# A nanobody against Shewanella single-strand DNA-binding protein, mutant by mutant

The starting design was a nanobody (VHH) lying against the β-strands and adjoining loops of single-strand DNA-binding protein from Shewanella. Every structure and effect on binding described here was computed rather than measured.

Target sequence: MYRGTITLEGNIGQAPAITFLEGNERSRGEKRPILKLNVKYDRLVNGPNNEGLIDKGGVWIAVDYWKKDGPALAQLLQKGMRILVIGEPRAEPWENDQGVMEPGFCITAESISILPRRIASITLEEKAPYQPHAAQVPYQDDSSYEPRY

Starting binder: QVQLQESGGGLVQAGGSLRLSCAASGRAAILGIMGWFRQAPGKEREFVAAINLFGGETKYVDSVKGRFTISRDNSKNTVYLEMNSLKPEDTAVYYCGASRFPQVSITSRRGYRYWGQGTQVTVSS

Modelled complex:
């Protein structure tokens, strides 16, 4: 069965939020964390006569991310970061102050990737040393695998 | 798909305090903003306070600044309105409103898609 997906880049507009959905059978009654983002998709182009960049039609997008690594991802994401979002689009129309209907663009994200724009440095946690079992199995050149603490 | 239920209203003497709660259920985990409006008899519903559920930024109507505090508990999808130093002018039905989109005008009811049934607050002199 086909599902529609969209890929877009945008900047996180506000601090990420973690909220909770009530538990159900699949979660064994445990509440499920949901990562929420408000993302600005901008169409910035050079303005006329060297006037700098102008926005030719940006849109705010509500992003929700339901995977269990959402809380960990929220610790890394910050307002202003540029991210790539892949997920299922939806529209939830709403009426603004002037009586005009806004489309209310939403994405249920399958993945969120950090783009390195404005990131000065990244530090990874050190890998835990691999500890083979006492049976002394010879271990040929598997330097890509290390256990974690 | 989102249901809002207010509680905590009642009768209180002037100078007293009340705490209103608005519990959101259904797909409430995706809400972006929640707020309180109130309607006195013979008057239009007016904005009281709202909170952005992303960054926690708040806004209040001037007449309640310093007396009312809005807060949230995202783990329960619940928003609270602590009302202190209550005045007879605060007497109204208080309604909880919500929207998924924090871009709505916080002070305008037009953008709030979901509403509760309201809870009565009466402040006697």
């Amino acid at each position: 069965m086909y599902r529609g997906t969209i890929t877009l880049e945008g900047n996180i507009g506000q601090a990420p939020a973690i909220t909770f959905l009530e538990g159900n059978e699949r979660s064994r009654g445990e509440k499920r964390p949901i990562l929420k983002l408000n993302v600005k998709y901008d169409r910035l182009v050079n303005g006329p006569n060297n006037e700098g960049l102008i926005d030719k039609g940006g849109v705010w997008i509500a992003v929700d991310y339901w995977k269990k690594d959402g809380p960990a991802l929220a610790q890394l994401l910050q307002k202003g970061m540029r991210i790539l979002v892949i997920g299922e689009p939806r529209a939830e129309p709403w009426e603004n102050d002037q009586g005009v209907m806004e489309p209310g663009f939403c994405i249920t994200a399958e993945s969120i990737s950090i783009l390195p724009r404005r990131i000065a440095s990244i530090t990874l946690e050190e890998k835990a040393p691999y500890q083979p079992h006492a049976a002394q199995v010879p271990y040929q050149d598997d330097s890509s695998y290390e256990p974690r603490y | 798909q989102v249901q809002l239920q207010e509680s905590g209203g009642g009768l209180v003497q002037a100078g007293g305090s009340l705490r209103l709660s608005c519990a959101a259920s259904g797909r409430a985990a995706i809400l972006g903003i929640m707020g309180w409006f109130r309607q006195a008899p013979g008057k239009e519903r007016e904005f009281v306070a709202a909170i952005n559920l992303f960054g926690g930024e708040t806004k209040y109507v001037d007449s309640v600044k310093g007396r009312f505090t809005i807060s949230r508990d995202n783990s329960k999808n619940t928003v609270y309105l602590e009302m202190n130093s209550l005045k007879p002018e605060d007497t109204a039905v208080y309604y909880c409103g919500a929207s998924r989109f924090p871009q709505v005008s916080i002070t305008s009811r037009r953008g709030y898609r979901y509403w509760g049934q309201g809870t009565q607050v009466t402040v006697s002199s």

Numbering runs sequentially along each chain and follows no antibody scheme. In the binder's CDR3 loop, R100 formed salt bridges with target D64 and E92, F101 and V104 met target W94, and S105, R110 and G111 engaged the target's E95–D97 stretch. CDR2 laid F54 across target Q14 and K36–N38, CDR1 reached target T19, K36 and D64, and framework residues N74, S75 and N77 lay around target T19 and F20.

## 1. G111→W

Against the starting design, G111→W was predicted to give a far poorer binder. The backbone of this CDR3 glycine had hydrogen-bonded to the backbone of target E95, whereas the mutant could not be placed reliably on the target. Tryptophan may have been too bulky, or unable to adopt the backbone angles that glycine permits. Glycine stayed.

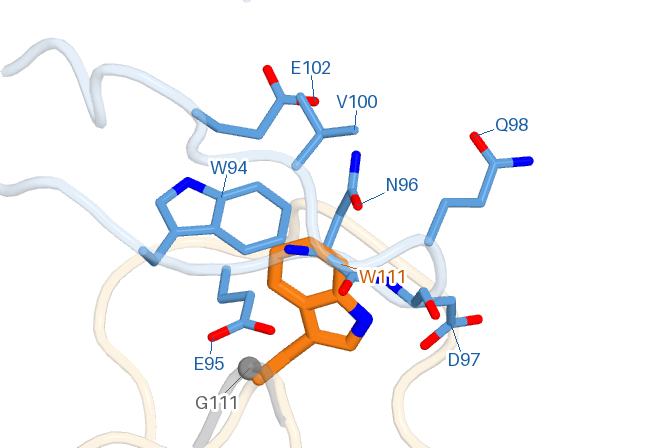
G111→W laid onto the earlier design's pose, with the old side chain gray, the new one orange, and target residues, including W94–Q98, blue. In every panel, a dashed line is a polar contact in that particular model; only those that persist from model to model count as bonds in the text.

## 2. V104→I

The model suggested that V104→I raised affinity for the target. Both residues rested against target W94 from CDR3, and binder P102 gained contact with target Q14. Isoleucine keeps valine's branched, nonpolar character while adding a carbon, so it plausibly fitted the tryptophan ring more snugly. This became the best design so far.

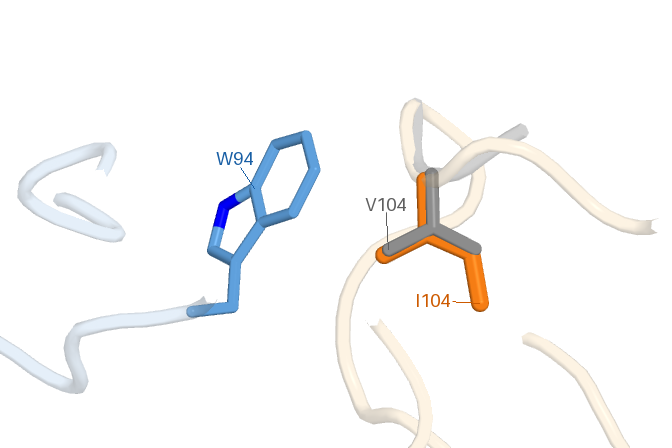
V104→I beside target W94.

## 3. Q103→H

The short version for Q103→H was likely worse binding. This CDR3 glutamine hydrogen-bonded to target N38 and lay against target W60. Histidine did the same, so the contacts did not explain the decline. Glutamine was kept.

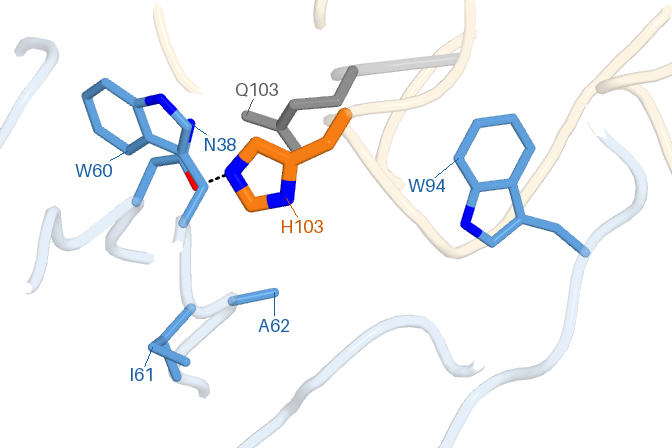
Q103→H with target N38, W60, I61, A62 and W94.

## 4. F101→I

With F101→I, binding was expected to weaken sharply. The CDR3 phenylalanine had nestled among target A62, E92, W94, G104 and C106, and without it no dependable binding arrangement emerged. Isoleucine is also hydrophobic, but its smaller, branched shape probably could not cover the same surface as a flat ring. The replacement was dropped.

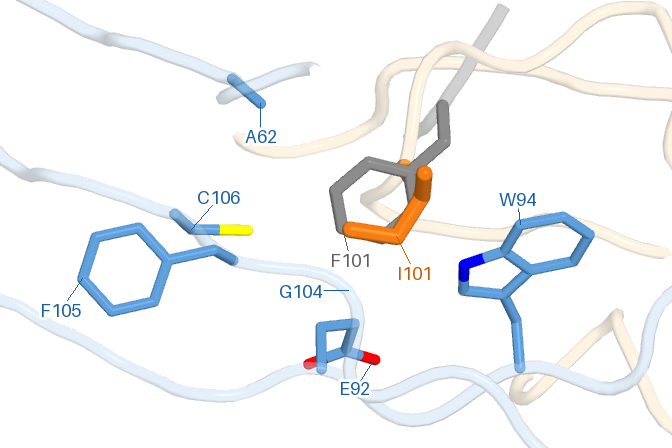
F101→I among target A62, E92, W94 and G104–C106.

## 5. G111→D

Compared with the best design so far, G111→D was predicted to make a much poorer binder. Glycine's backbone hydrogen bond to target E95 gave way to an uncertain pose, and the mutant was discarded. Aspartate may have been repelled by target E95 and D97. Since neutral tryptophan also fared badly, however, a need for glycine's small size or flexibility is the simpler inference.

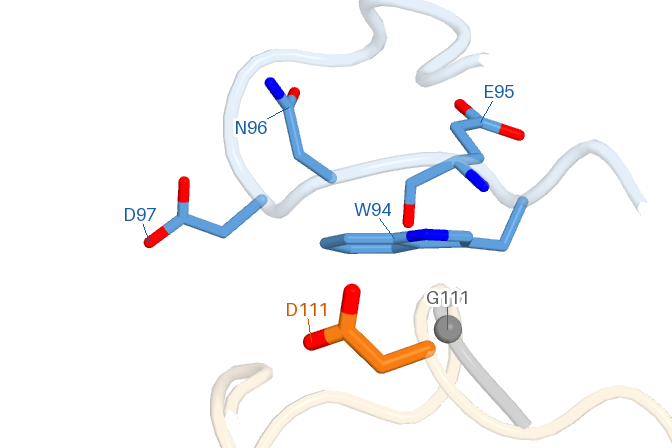
G111→D laid onto the earlier design's pose, beside target W94–D97.

## 6. R100→K

According to the model, R100→K left affinity far lower than before. This CDR3 arginine had paired with target D64 and E92 and touched A62 and C106, despite the nearby positive charge of target R90. The lysine mutant found no convincing placement, so arginine stayed. Charge alone seemed insufficient: arginine reaches farther, and its broad tip can share hydrogen bonds between acidic partners.

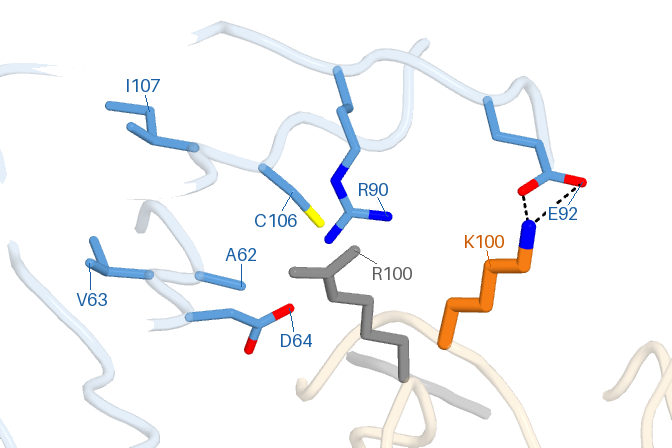
R100→K with target residues including A62, D64, R90, E92 and C106.

## 7. I104→P

For I104→P, the forecast was much worse binding. Isoleucine had leaned on target W94, but with proline the complex could not be modelled with confidence. Proline restricts the backbone and removes its amide hydrogen, which may have distorted CDR3. Isoleucine was retained.

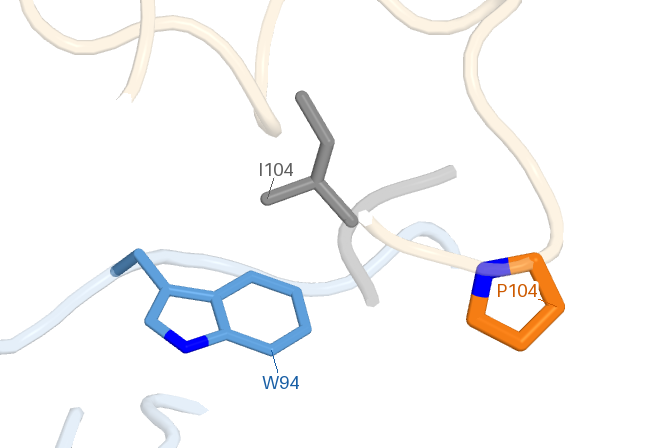
I104→P laid onto the earlier design's pose, next to target W94.

## 8. S105→R

When S105→R was applied, the hold on the target was predicted to strengthen. In the best design so far, this CDR3 serine simply touched target D97; arginine kept that contact and added a hydrogen bond to the D97 backbone. A long, positive donor plausibly suits this acidic loop, although no salt bridge appeared.

Elsewhere, binder N52 gained a hydrogen bond to target Q14, and binder F101 traded target E92 for W60 and I61. The backbone bond between binder G111 and target E95 was lost. The benefit may therefore have reflected a wider resettling of the interface. R105 was carried forward with I104.

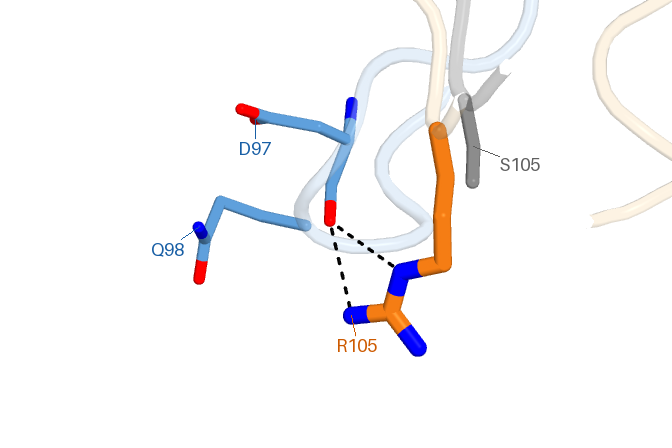
S105→R beside target D97 and Q98.

## 9. Q103→H

Tried again on the design carrying R105, Q103→H was predicted to leave a far poorer binder. Besides its contacts with target N38 and W60, glutamine now touched target W94 and shared a backbone hydrogen bond with target D97. Histidine preserved all of these and added a hydrogen bond to target Q14, while binder F101 lost contact with target I61. Those changes hardly explained so large a drop, and they show that an extra hydrogen bond guarantees nothing. Glutamine again stayed.

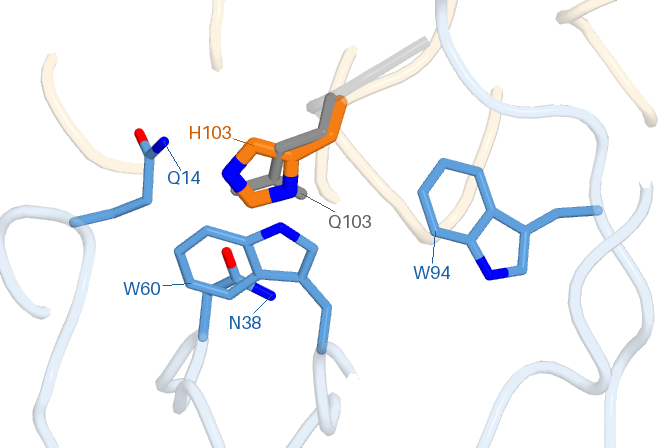
Q103→H with target Q14, N38, W60 and W94.

## 10. N52→I

The model put affinity much lower after N52→I. This CDR2 asparagine had hydrogen-bonded to target Q14, and the mutant had no trustworthy pose. Isoleucine is similar in size, but its side chain cannot hydrogen-bond, so it may have left a polar partner unsatisfied. Asparagine was kept.

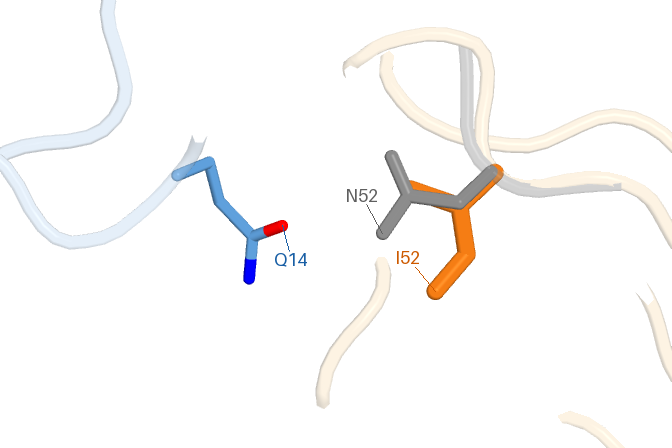
N52→I laid onto the earlier design's pose, near target Q14.

## 11. F54→K

In brief, F54→K likely meant far worse binding. The CDR2 ring had covered target Q14, K36, L37 and N38, whereas with lysine the binder's position became uncertain. The loss of a broad packing surface and the arrival of positive charge near target K36 could both have contributed. The mutant was set aside.

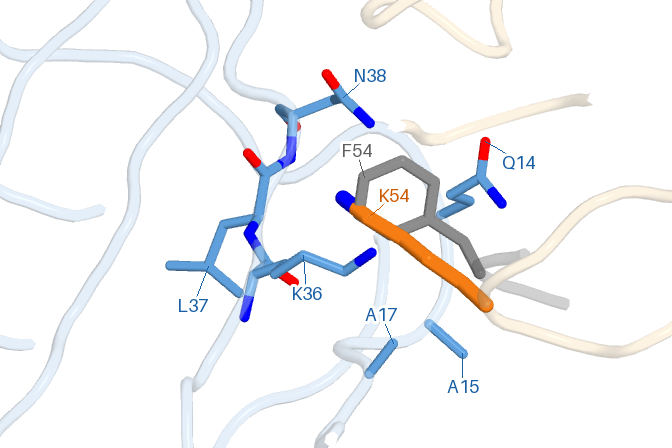
F54→K against target Q14, A15, A17 and K36–N38.

## 12. I104→F

With I104→F in place, binding was expected to weaken greatly. Isoleucine had sat against target W94, and although aromatic rings can stack, phenylalanine yielded no reliable complex. Together with the valine and proline results, this suggested a site suited to a medium-sized, branched side chain. Isoleucine remained.

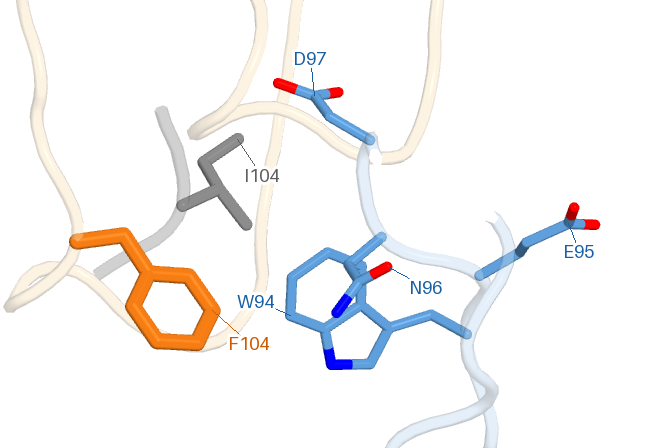
I104→F beside target W94–D97.

## 13. G55→V

Relative to the best design so far, G55→V was predicted to produce a much poorer binder. This CDR2 glycine only grazed target A15, and valine only grazed Q14 and A15. Farther away, the backbone of binder A29 gained a hydrogen bond to target K36, but binder N74 lost contact with target T19 and binder N77 lost its bond to the target F20 backbone. Valine may have reshaped the loop and shifted the whole nanobody. Glycine was retained.

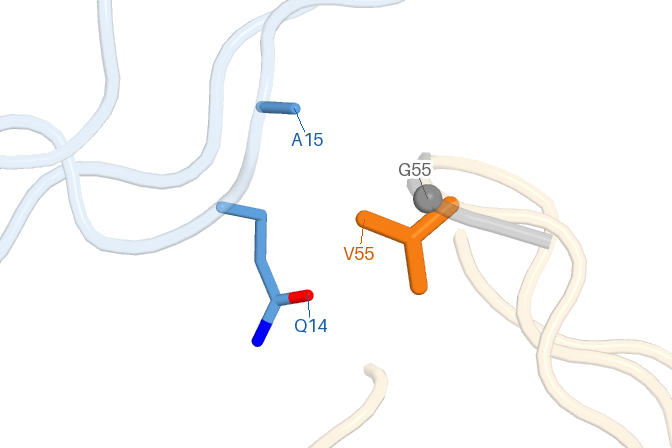
G55→V near target Q14 and A15.

## 14. R110→N

The model suggested that R110→N left affinity about where it was. This CDR3 arginine lay against target E95 and formed a salt bridge with it, while asparagine scarcely reached it. The bridge apparently added little, as often happens when water competes for charged groups. With no clear gain, arginine stayed.

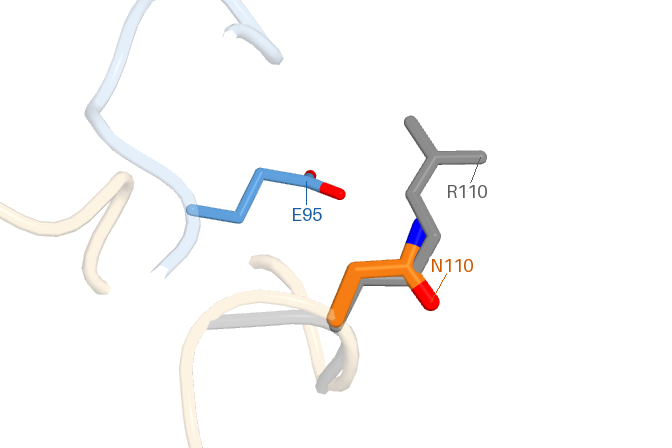
R110→N next to target E95.

## 15. L31→A

For L31→A, the verdict was likely better binding. This CDR1 position hydrogen-bonded to target K36 through its backbone, and alanine preserved the bond. Binder A29 regained contact with target L21, binder F54 reached target A17, and binder N74 formed a backbone bond with target F20 as binder N77 lost its own bond there. Trimming a side chain that did no evident packing against the target may have let its neighbours settle closer. The replacement was kept.

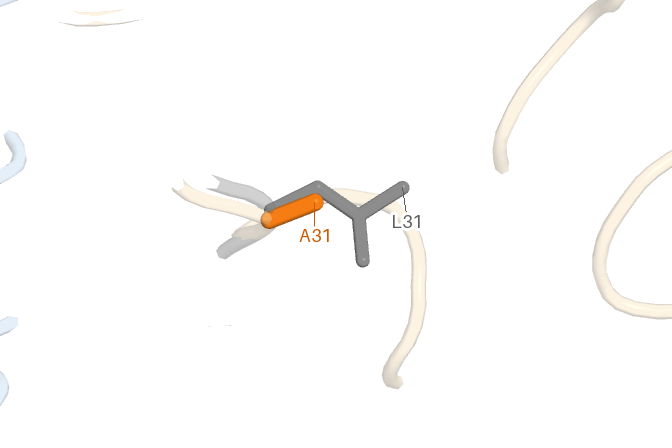
L31→A, with no target residue close enough to be drawn.

## The final design

The best design overall carried L31→A + V104→I + S105→R. It was predicted to bind far better than the start, with a confidently modelled interface.

Final binder: QVQLQESGGGLVQAGGSLRLSCAASGRAAIAGIMGWFRQAPGKEREFVAAINLFGGETKYVDSVKGRFTISRDNSKNTVYLEMNSLKPEDTAVYYCGASRFPQIRITSRRGYRYWGQGTQVTVSS

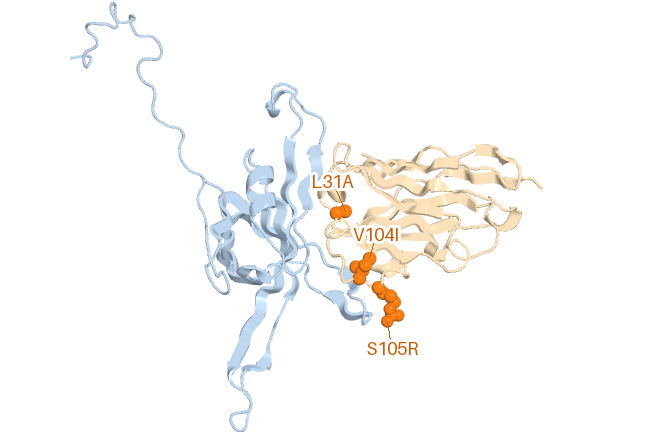
The whole final complex, with the target pale blue, the binder pale orange and the side chains of L31→A + V104→I + S105→R as orange spheres.

## What this target wants from a binder

The predictions favored an interface carried by CDR3 and CDR2. In CDR3, that meant arginine at 100 facing target D64, an aromatic ring at 101 among target W60, A62, W94 and C106, and glutamine rather than histidine at 103 by target N38. Isoleucine at 104 suited target W94, and arginine at 105 suited target D97. In CDR2, the preference was for polar asparagine at 52 beside target Q14 and phenylalanine at 54 over target K36–N38. Small alanine was favored at binder position 31, where the backbone made the contact, while the charge at 110 appeared dispensable.

The predictions argued against replacing binder G55 or G111 with the larger residues tried, putting proline or a bulky ring at 104, removing the rings at 54 and 101, or making 52 nonpolar. Even lysine at 100 was a poor substitute in the model, suggesting that this target needs side-chain shape matched as closely as charge.